Student: The target is Activator of Hsp90 ATPase homologue 1/2-like C-terminal domain-containing protein.

Its sequence is: MATEITIGATVNAPVEVVWEYWTGPEHITQWNSASPDWHTTKAENDLRAGGKFLSRMEAKDGSFGFDFGGVYDEVIPNKLISYTLGDGRKAKITFTDEDEETQITTVFDAENQNSIEMQKSGWQAILDNFKKYTEAN

The starting nanobody is: QVQLQESGGGLVQAGGSLRLSCAASGSVSIINGLGWYRQAPGKEREFVAAIDNDGSTVYRDSVKGRFTISRDNAKNTVYLQMNSLKPEDTAVYYCAAFVVADPFTYRYWGQGTQVTVSS

In silico complex, binder last:
């Protein structure tokens, strides 16, 4: 049984806008990094149960790059996305419509190589970037 | 957990050579790449060279042709051969390990080894 980590954010935007920005590849490349020294150079998103997603992530100094991807388990527009990563870890993102705001909750399986604190901080930083990006547009 | 231990730093005259070593220990099977960074006094840490698990290398432009990164997978050790050293290469050199744990990469650091190039 995997340890689950929960993160969250309140985004000052309607759920339909949040959904568009979360799922659109042209938006994903703008927010999907944990720190300013990394950037996502390409995103592909087949948004359906059984569909695959892929983001190419690269350090801006050129030192390293990797592909982040997985397979969607469930997609309910404006409400829920869940997926399985290549290593078998699962994530579930819930979008709760609060009128002109959206509550995002992510629950994901921890891996056992890095501390819970490091994992939570990294996933939260990406979510915070999403919030900033979405609220600026 | 990954631990990195650098060695091979020291004082050398301009035009000289040094070979840095970095031994990785702990959960070494999770390492996806190894590299070197450096930090001179009053400056930000900067990328020098990296090598991935497939043996592909990348170098900072200012060291291309002078520095060579290599690895010995059996010893979990990465090397930086530094030739034609210049005073501007003076810095603390840090070994780095890149560990991919989707959706991001962790970067583990060694303690650093001082390289001083005198004119």
């Amino acid at each position: 049984m995997a340890t689950e980590i929960t993160i969250g954010a309140t985004v000052n935007a309607p759920v339909e806008v949040v959904w568009e920005y979360w799922t659109g590849p042209e938006h994903i490349t703008q927010w999907n990094s944990a720190s300013p020294d990394w950037h996502t150079t390409k995103a592909e998103n087949d948004l359906r149960a059984g569909g695959k997603f892929l983001s190419r992530m690269e350090a801006k100094d050129g030192s390293f790059g990797f592909d982040f991807g997985g397979v969607y388990d469930e997609v309910i527009p404006n409400k829920l996305i869940s997926y399985t990563l290549g290593d078998g870890r699962k994530a579930k993102i819930t979008f709760t419509d609060e009128d002109e705001e959206t509550q995002i909750t992510t629950v994901f399986d921890a891996e056992n190589q890095n501390s819970i604190e490091m994992q939570k901080s990294g996933w939260q930083a990406i979510l915070d970037n999403f919030k900033k990006y979405t609220e600026a547009n | 957990q990954v631990q990195l231990q650098e060695s091979g730093g020291g004082l050398v005259q301009a035009g000289g050579s040094l070979r840095l070593s970095c031994a990785a220990s702990g959960s070494v099977s999770i390492i996806n790449g190894l590299g070197w960074y450096r930090q001179a006094p009053g400056k930000e840490r900067e990328f020098v060279a990296a090598i991935d698990n497939d043996g592909s290398t990348v170098y900072r432009d200012s060291v291309k042709g002078r520095f060579t990164i290599s690895r010995d997978n059996a010893k979990n050790t990465v090397y930086l051969q530094m030739n034609s050293l210049k005073p501007e290469d003076t810095a603390v050199y840090y070994c780095a390990a890149f560990v991919v744990a989707d959706p991001f990469t962790y970067r583990y650091w060694g303690q650093g080894t001082q390289v001083t190039v005198s004119s």

Tutor: All structures here are modelled, and every effect on binding is an estimate that no experiment has tested.

Student: Numbering each chain sequentially, the first trial is Y106V in the binder's CDR3. What happens?

Tutor: Predicted binding is improved. Tyrosine lies against target N114 and M118 and hydrogen bonds to the Q119 backbone. Valine keeps only M118, and binder F104 loses contact with target W123, so the contacts alone don't explain the gain. Y106V enters the working design.

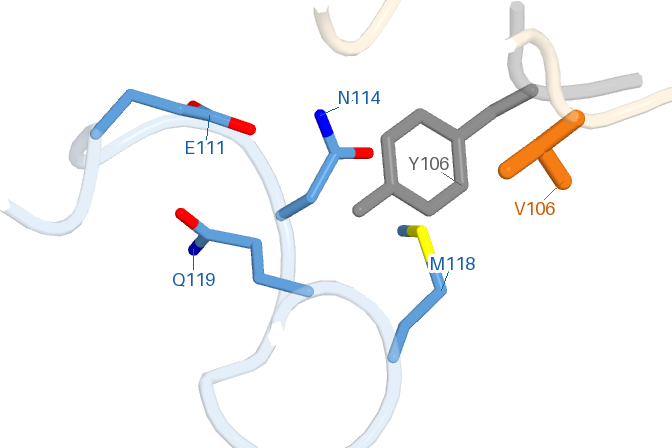
Y106V, with the old side chain gray, the new one orange, and target E111, N114, M118 and Q119 blue. Each close-up shows one of several predicted models, with close polar atoms joined by dashes; the text goes by what most predictions agree on, which may be fewer bonds.

Student: What about I30L+F104W, in CDR1 and CDR3?

Tutor: The pair underperforms in silico and is dropped. Leucine meets target Q113 as isoleucine does, and tryptophan covers target A34, M118 and G122 like phenylalanine. The larger ring finds no new partner and may fit less well, but either mutation could be responsible.

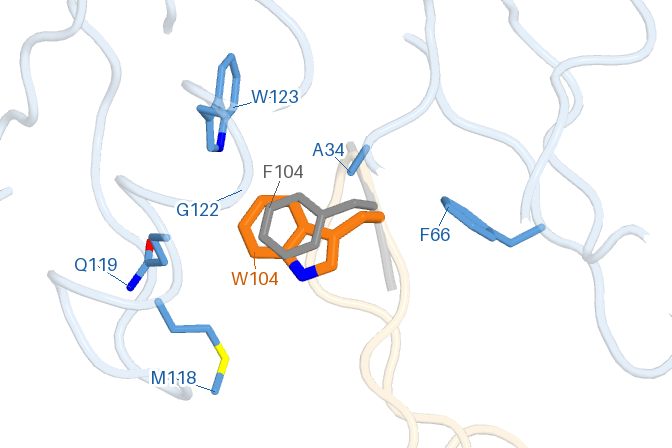
F104W among target A34, M118, G122 and W123.

Student: And P103G+T105I, both in CDR3?

Tutor: Together they are predicted to be neutral, and neither is kept. Proline rests on target F68, W123 and I126, whereas glycine only grazes that area. Isoleucine retains threonine's contacts with target W38, F64 and F66. Elsewhere, binder V58 leaves target S63, while binder D102 gains a salt bridge to target R89 and a hydrogen bond and packing with W123. Gains and losses may cancel.

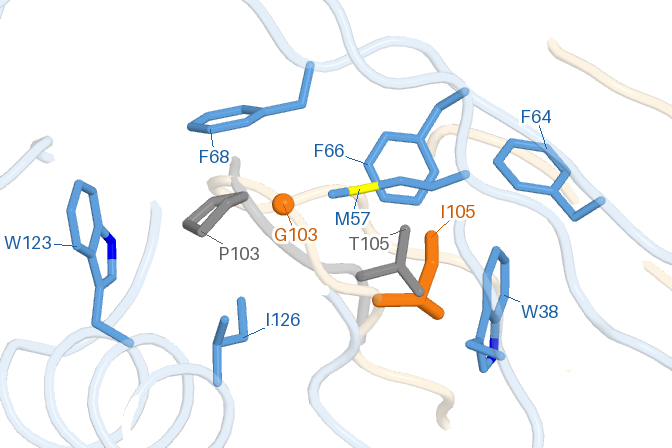
P103G+T105I with target W38, F64, F66, F68, W123 and I126.

Student: How does F104Q fare?

Tutor: Predicted binding is greatly reduced. Phenylalanine sits against target A34 and the helix residues M118 and G122, but the glutamine variant cannot be placed reliably on the target. A flexible, polar amide is probably a poor substitute for a ring on this largely nonpolar surface. F104 stays.

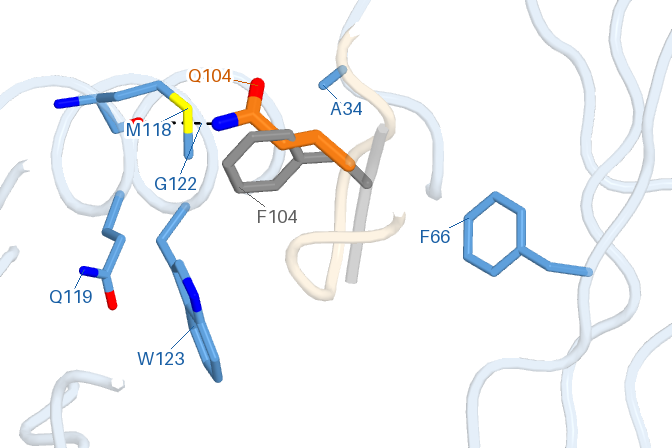
F104Q beside target A34, M118 and G122.

Student: What does Y108H do, at the end of CDR3?

Tutor: It leaves predicted binding essentially unchanged. In the working design, tyrosine only brushes target N114 and M118, and histidine has no consistent partner. There seems to be little to lose here, and Y108 remains.

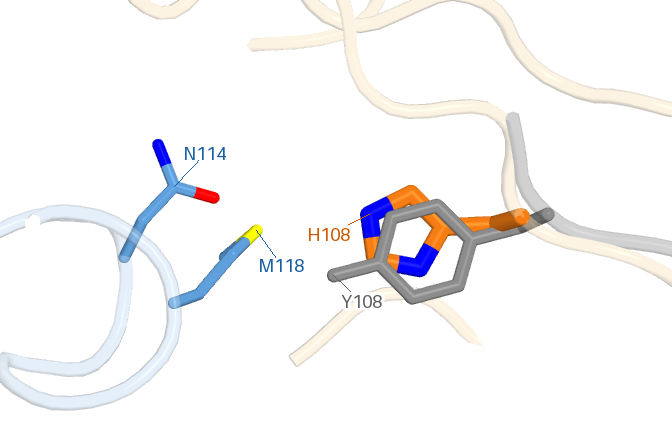
Y108H near target N114 and M118.

Student: Next is S29D+F104N, pairing CDR1 with CDR3.

Tutor: That is predicted to be strongly deleterious and is discarded. Binder position 29 makes no stable contact in either form. Asparagine at 104 touches target G122 and hydrogen bonds to its backbone, but gives up A34 and M118. Binder D102 also gains a backbone hydrogen bond to target W123. These bonds apparently cannot replace the ring's packing, although a cost from S29D is possible too.

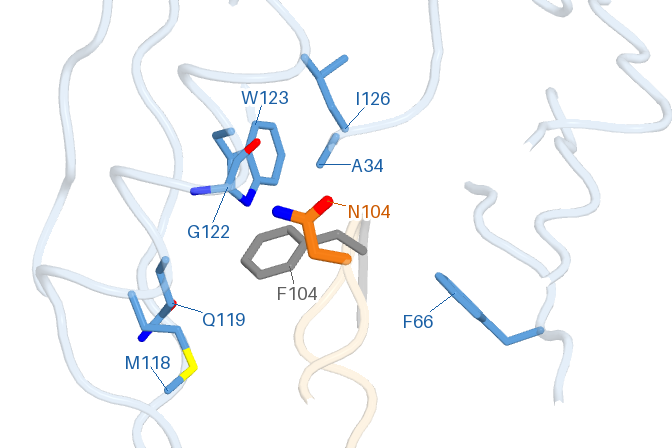
F104N with target A34, M118, G122 and W123.

Student: Does N32D in CDR1 change anything?

Tutor: The modelled interface holds about level. Asparagine and aspartate have similar shapes and both lean on target F64, which suggests that this contact tolerates the added charge. The working design keeps N32.

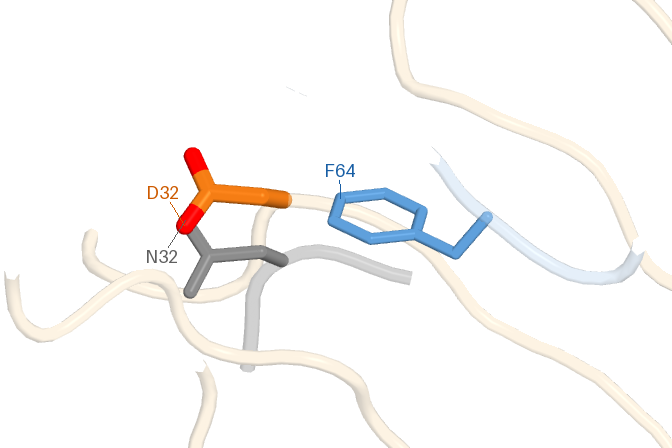
N32D next to target F64.

Student: What comes of F98T+V99Q, at the start of CDR3?

Tutor: The modelled interface deteriorates sharply, so both are rejected. Binder F98 lies against target S63 and F64, while binder V99 just skims target N114. The variant has no dependable placement from which to read new contacts. Losing the aromatic ring is a plausible cause, but the trial doesn't separate the mutations.

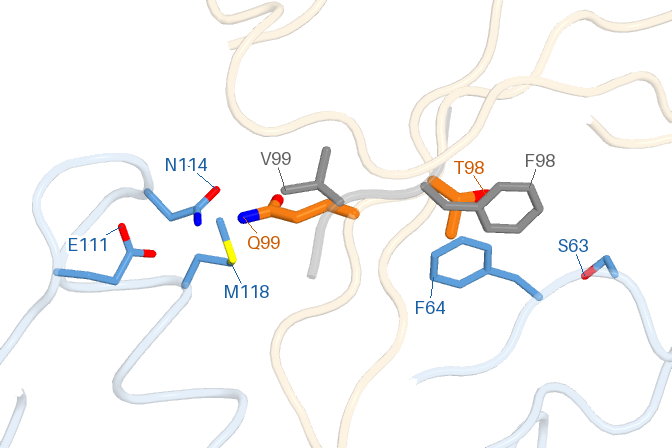
F98T+V99Q overlaid on the earlier design's pose, with target S63, F64 and N114.

Student: And F98W alone?

Tutor: It underperforms by a wide margin in silico. Again, the variant's position on the target is uncertain. Tryptophan is aromatic too, so the space beside target S63 and F64 may call for phenylalanine's particular size and shape. F98 is retained.

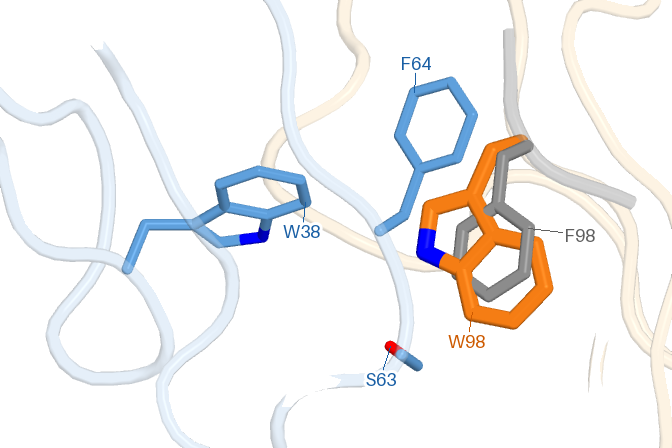
F98W overlaid on the earlier design's pose, with target W38, S63 and F64.

Student: How about D54A+A101I, in CDR2 and CDR3?

Tutor: This pair outperforms the working design in silico, and both are carried forward. Alanine at 101 hardly reaches target E111 and N114, while isoleucine settles against both and adds M118. Binder position 54 has no lasting contact before or after. Better filling at 101 is the likelier explanation, though neither mutation is tested alone.

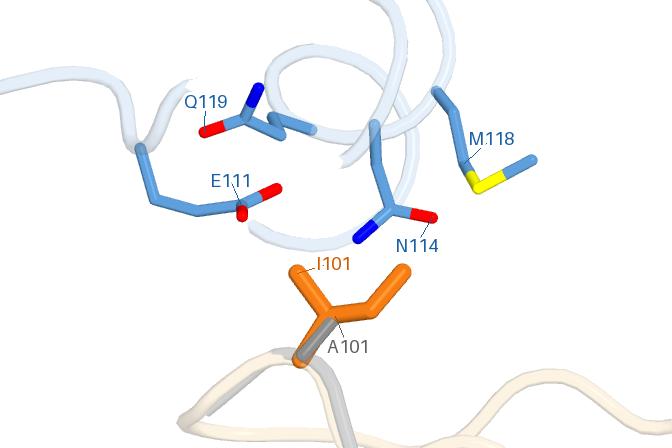
A101I among target E111, N114, M118 and Q119.

Student: What is the result of T105R?

Tutor: Predicted binding is much reduced, and threonine stays. It contacts target W38, while arginine reaches F66 as well. Binder Y37 gains packing and R107 a salt bridge with target D61, but binder V100 loses target F64 and binder V106 loses target M118. A long, charged side chain in this aromatic patch may displace the neighbouring parts of the loop.

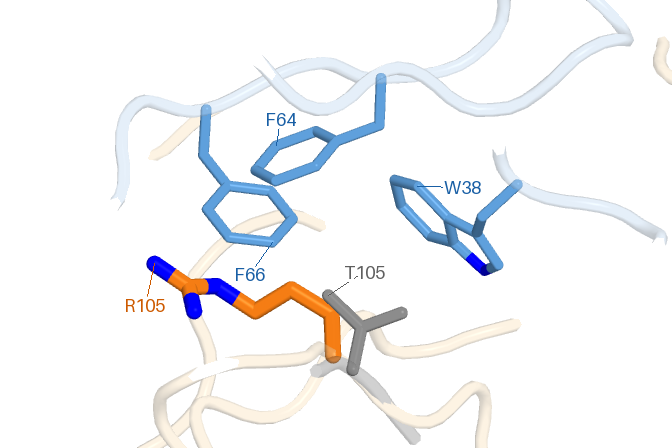
T105R beside target W38, F64 and F66.

Student: And D102G, in the middle of CDR3?

Tutor: The modelled interface improves, and D102G joins the working design. Aspartate rests on target F68, whereas glycine makes only glancing contact with F66, F68 and R89. Binder I101 and F104 now both reach target Q119, and binder R107 forms a salt bridge with target D61. Glycine may let the loop settle more closely, or it may help to remove a charge from beside an aromatic ring.

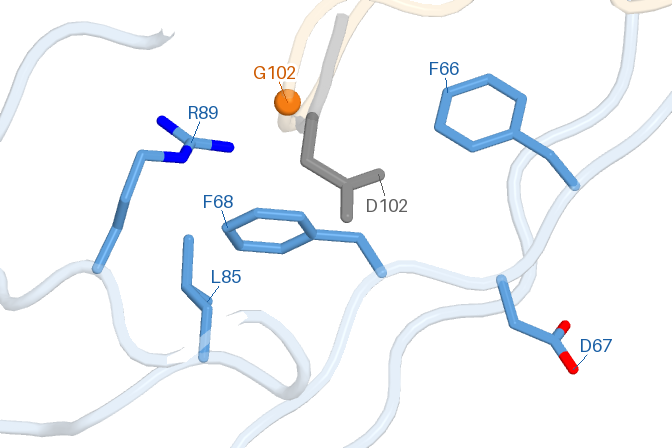
D102G with target F66, F68 and R89.

Student: Back at 105, what does T105A give?

Tutor: It is predicted to be beneficial and is adopted. In the current working design, threonine hydrogen bonds to target W38 and lies against W38, F64 and F66. Alanine keeps only the packing with W38 and F66, and binder V106 loses target M118. Those losses don't explain the improvement, though a small nonpolar group may sit more easily among the rings.

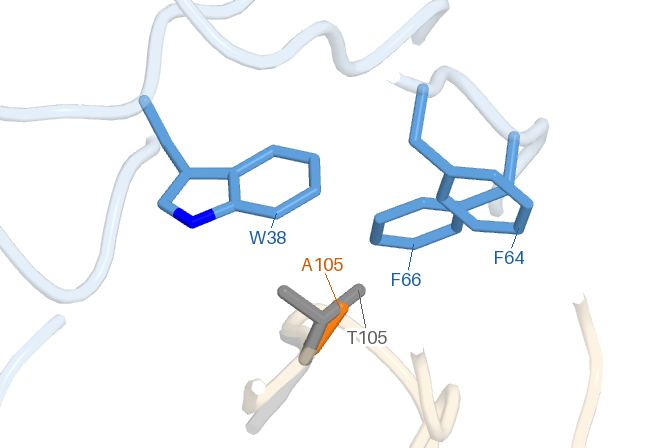
T105A near target W38, F64 and F66.

Student: What happens with F104D?

Tutor: Predicted binding is reduced, so phenylalanine remains. Aspartate still touches target A34 and G122 but loses Q119, and the salt bridge from binder R107 to target D37 disappears. Burying a carboxylate is probably costly. With the tryptophan, glutamine and asparagine variants, this suggests a site suited to a nonpolar ring of moderate size.

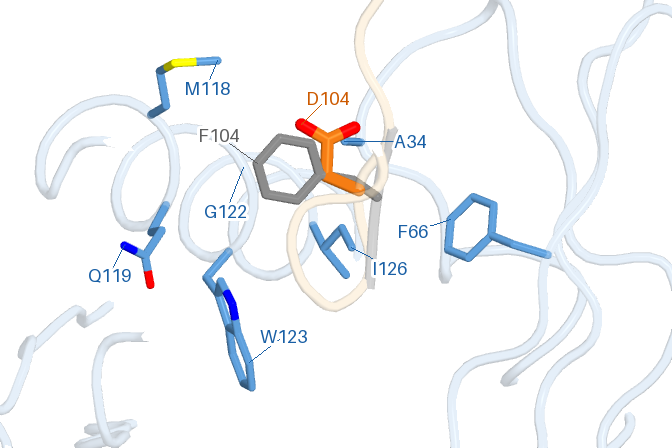
F104D among target A34, Q119 and G122.

Student: How does V58A in CDR2 compare?

Tutor: It performs about the same in silico and is not taken up. Valine contacts target S63, while alanine scarcely reaches G62 and S63, so that packing appears to contribute little.

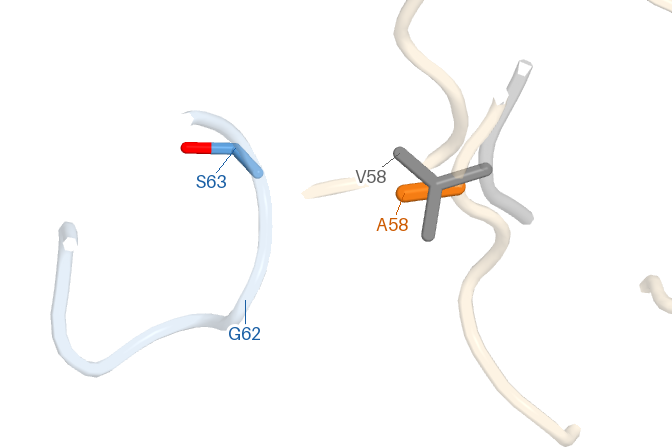
V58A beside target G62 and S63.

Student: And D52F+I101L, in CDR2 and CDR3?

Tutor: The combination is predicted to be deleterious and is set aside. Phenylalanine at 52 presses on target F64, which aspartate only grazes. Leucine keeps target N114 and M118 but loses Q119. Although binder Y108 gains a hydrogen bond to target N114, binder Y37 and F47 lose packing with target D61, as does binder V58 with target S63. The new ring may nudge that target loop away, or leucine may fit less well.

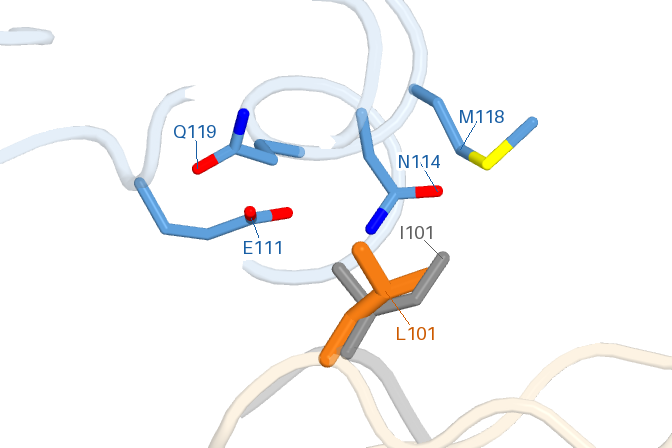
I101L with target E111, N114, M118 and Q119.

Student: Which design is best overall?

Tutor: The one carrying D54A+A101I+D102G+T105A+Y106V. It far outperforms the starting nanobody in silico, and its interface is modelled with confidence.

Its sequence is: QVQLQESGGGLVQAGGSLRLSCAASGSVSIINGLGWYRQAPGKEREFVAAIDNAGSTVYRDSVKGRFTISRDNAKNTVYLQMNSLKPEDTAVYYCAAFVVIGPFAVRYWGQGTQVTVSS

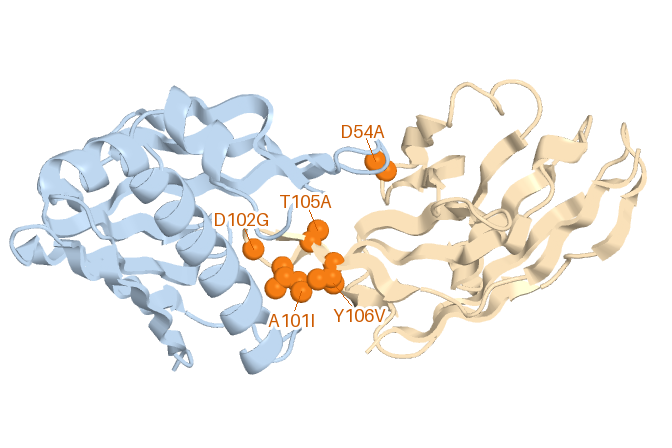
The whole final complex, with the target pale blue, the binder pale orange and the side chains that differ from the start as orange spheres.

Student: So what does this target want from a binder?

Tutor: The predictions favor a largely nonpolar CDR3. Binder F98, V100, P103 and A105 cover the aromatic surface formed by target W38, F64, F66, F68 and W123, while binder I101 and F104 meet the helix around target Q119. Polar contacts complete the interface: binder R107 forms salt bridges with target D37 and D61, and the binder's framework Y37 hydrogen bonds to target D61 and S63, with its F47 packed alongside.

In the binder, they favor phenylalanine at 98 and 104, glycine at 102, alanine at 105, valine over tyrosine at 106, and probably isoleucine at 101. Positions 32, 58 and 108 tolerate the mutations tried. The predictions argue against polar or charged residues at 104, tryptophan at 98 and perhaps 104, and arginine at 105. Fit appears to matter more than added contacts, since a smaller side chain can improve predicted binding even while giving up a hydrogen bond.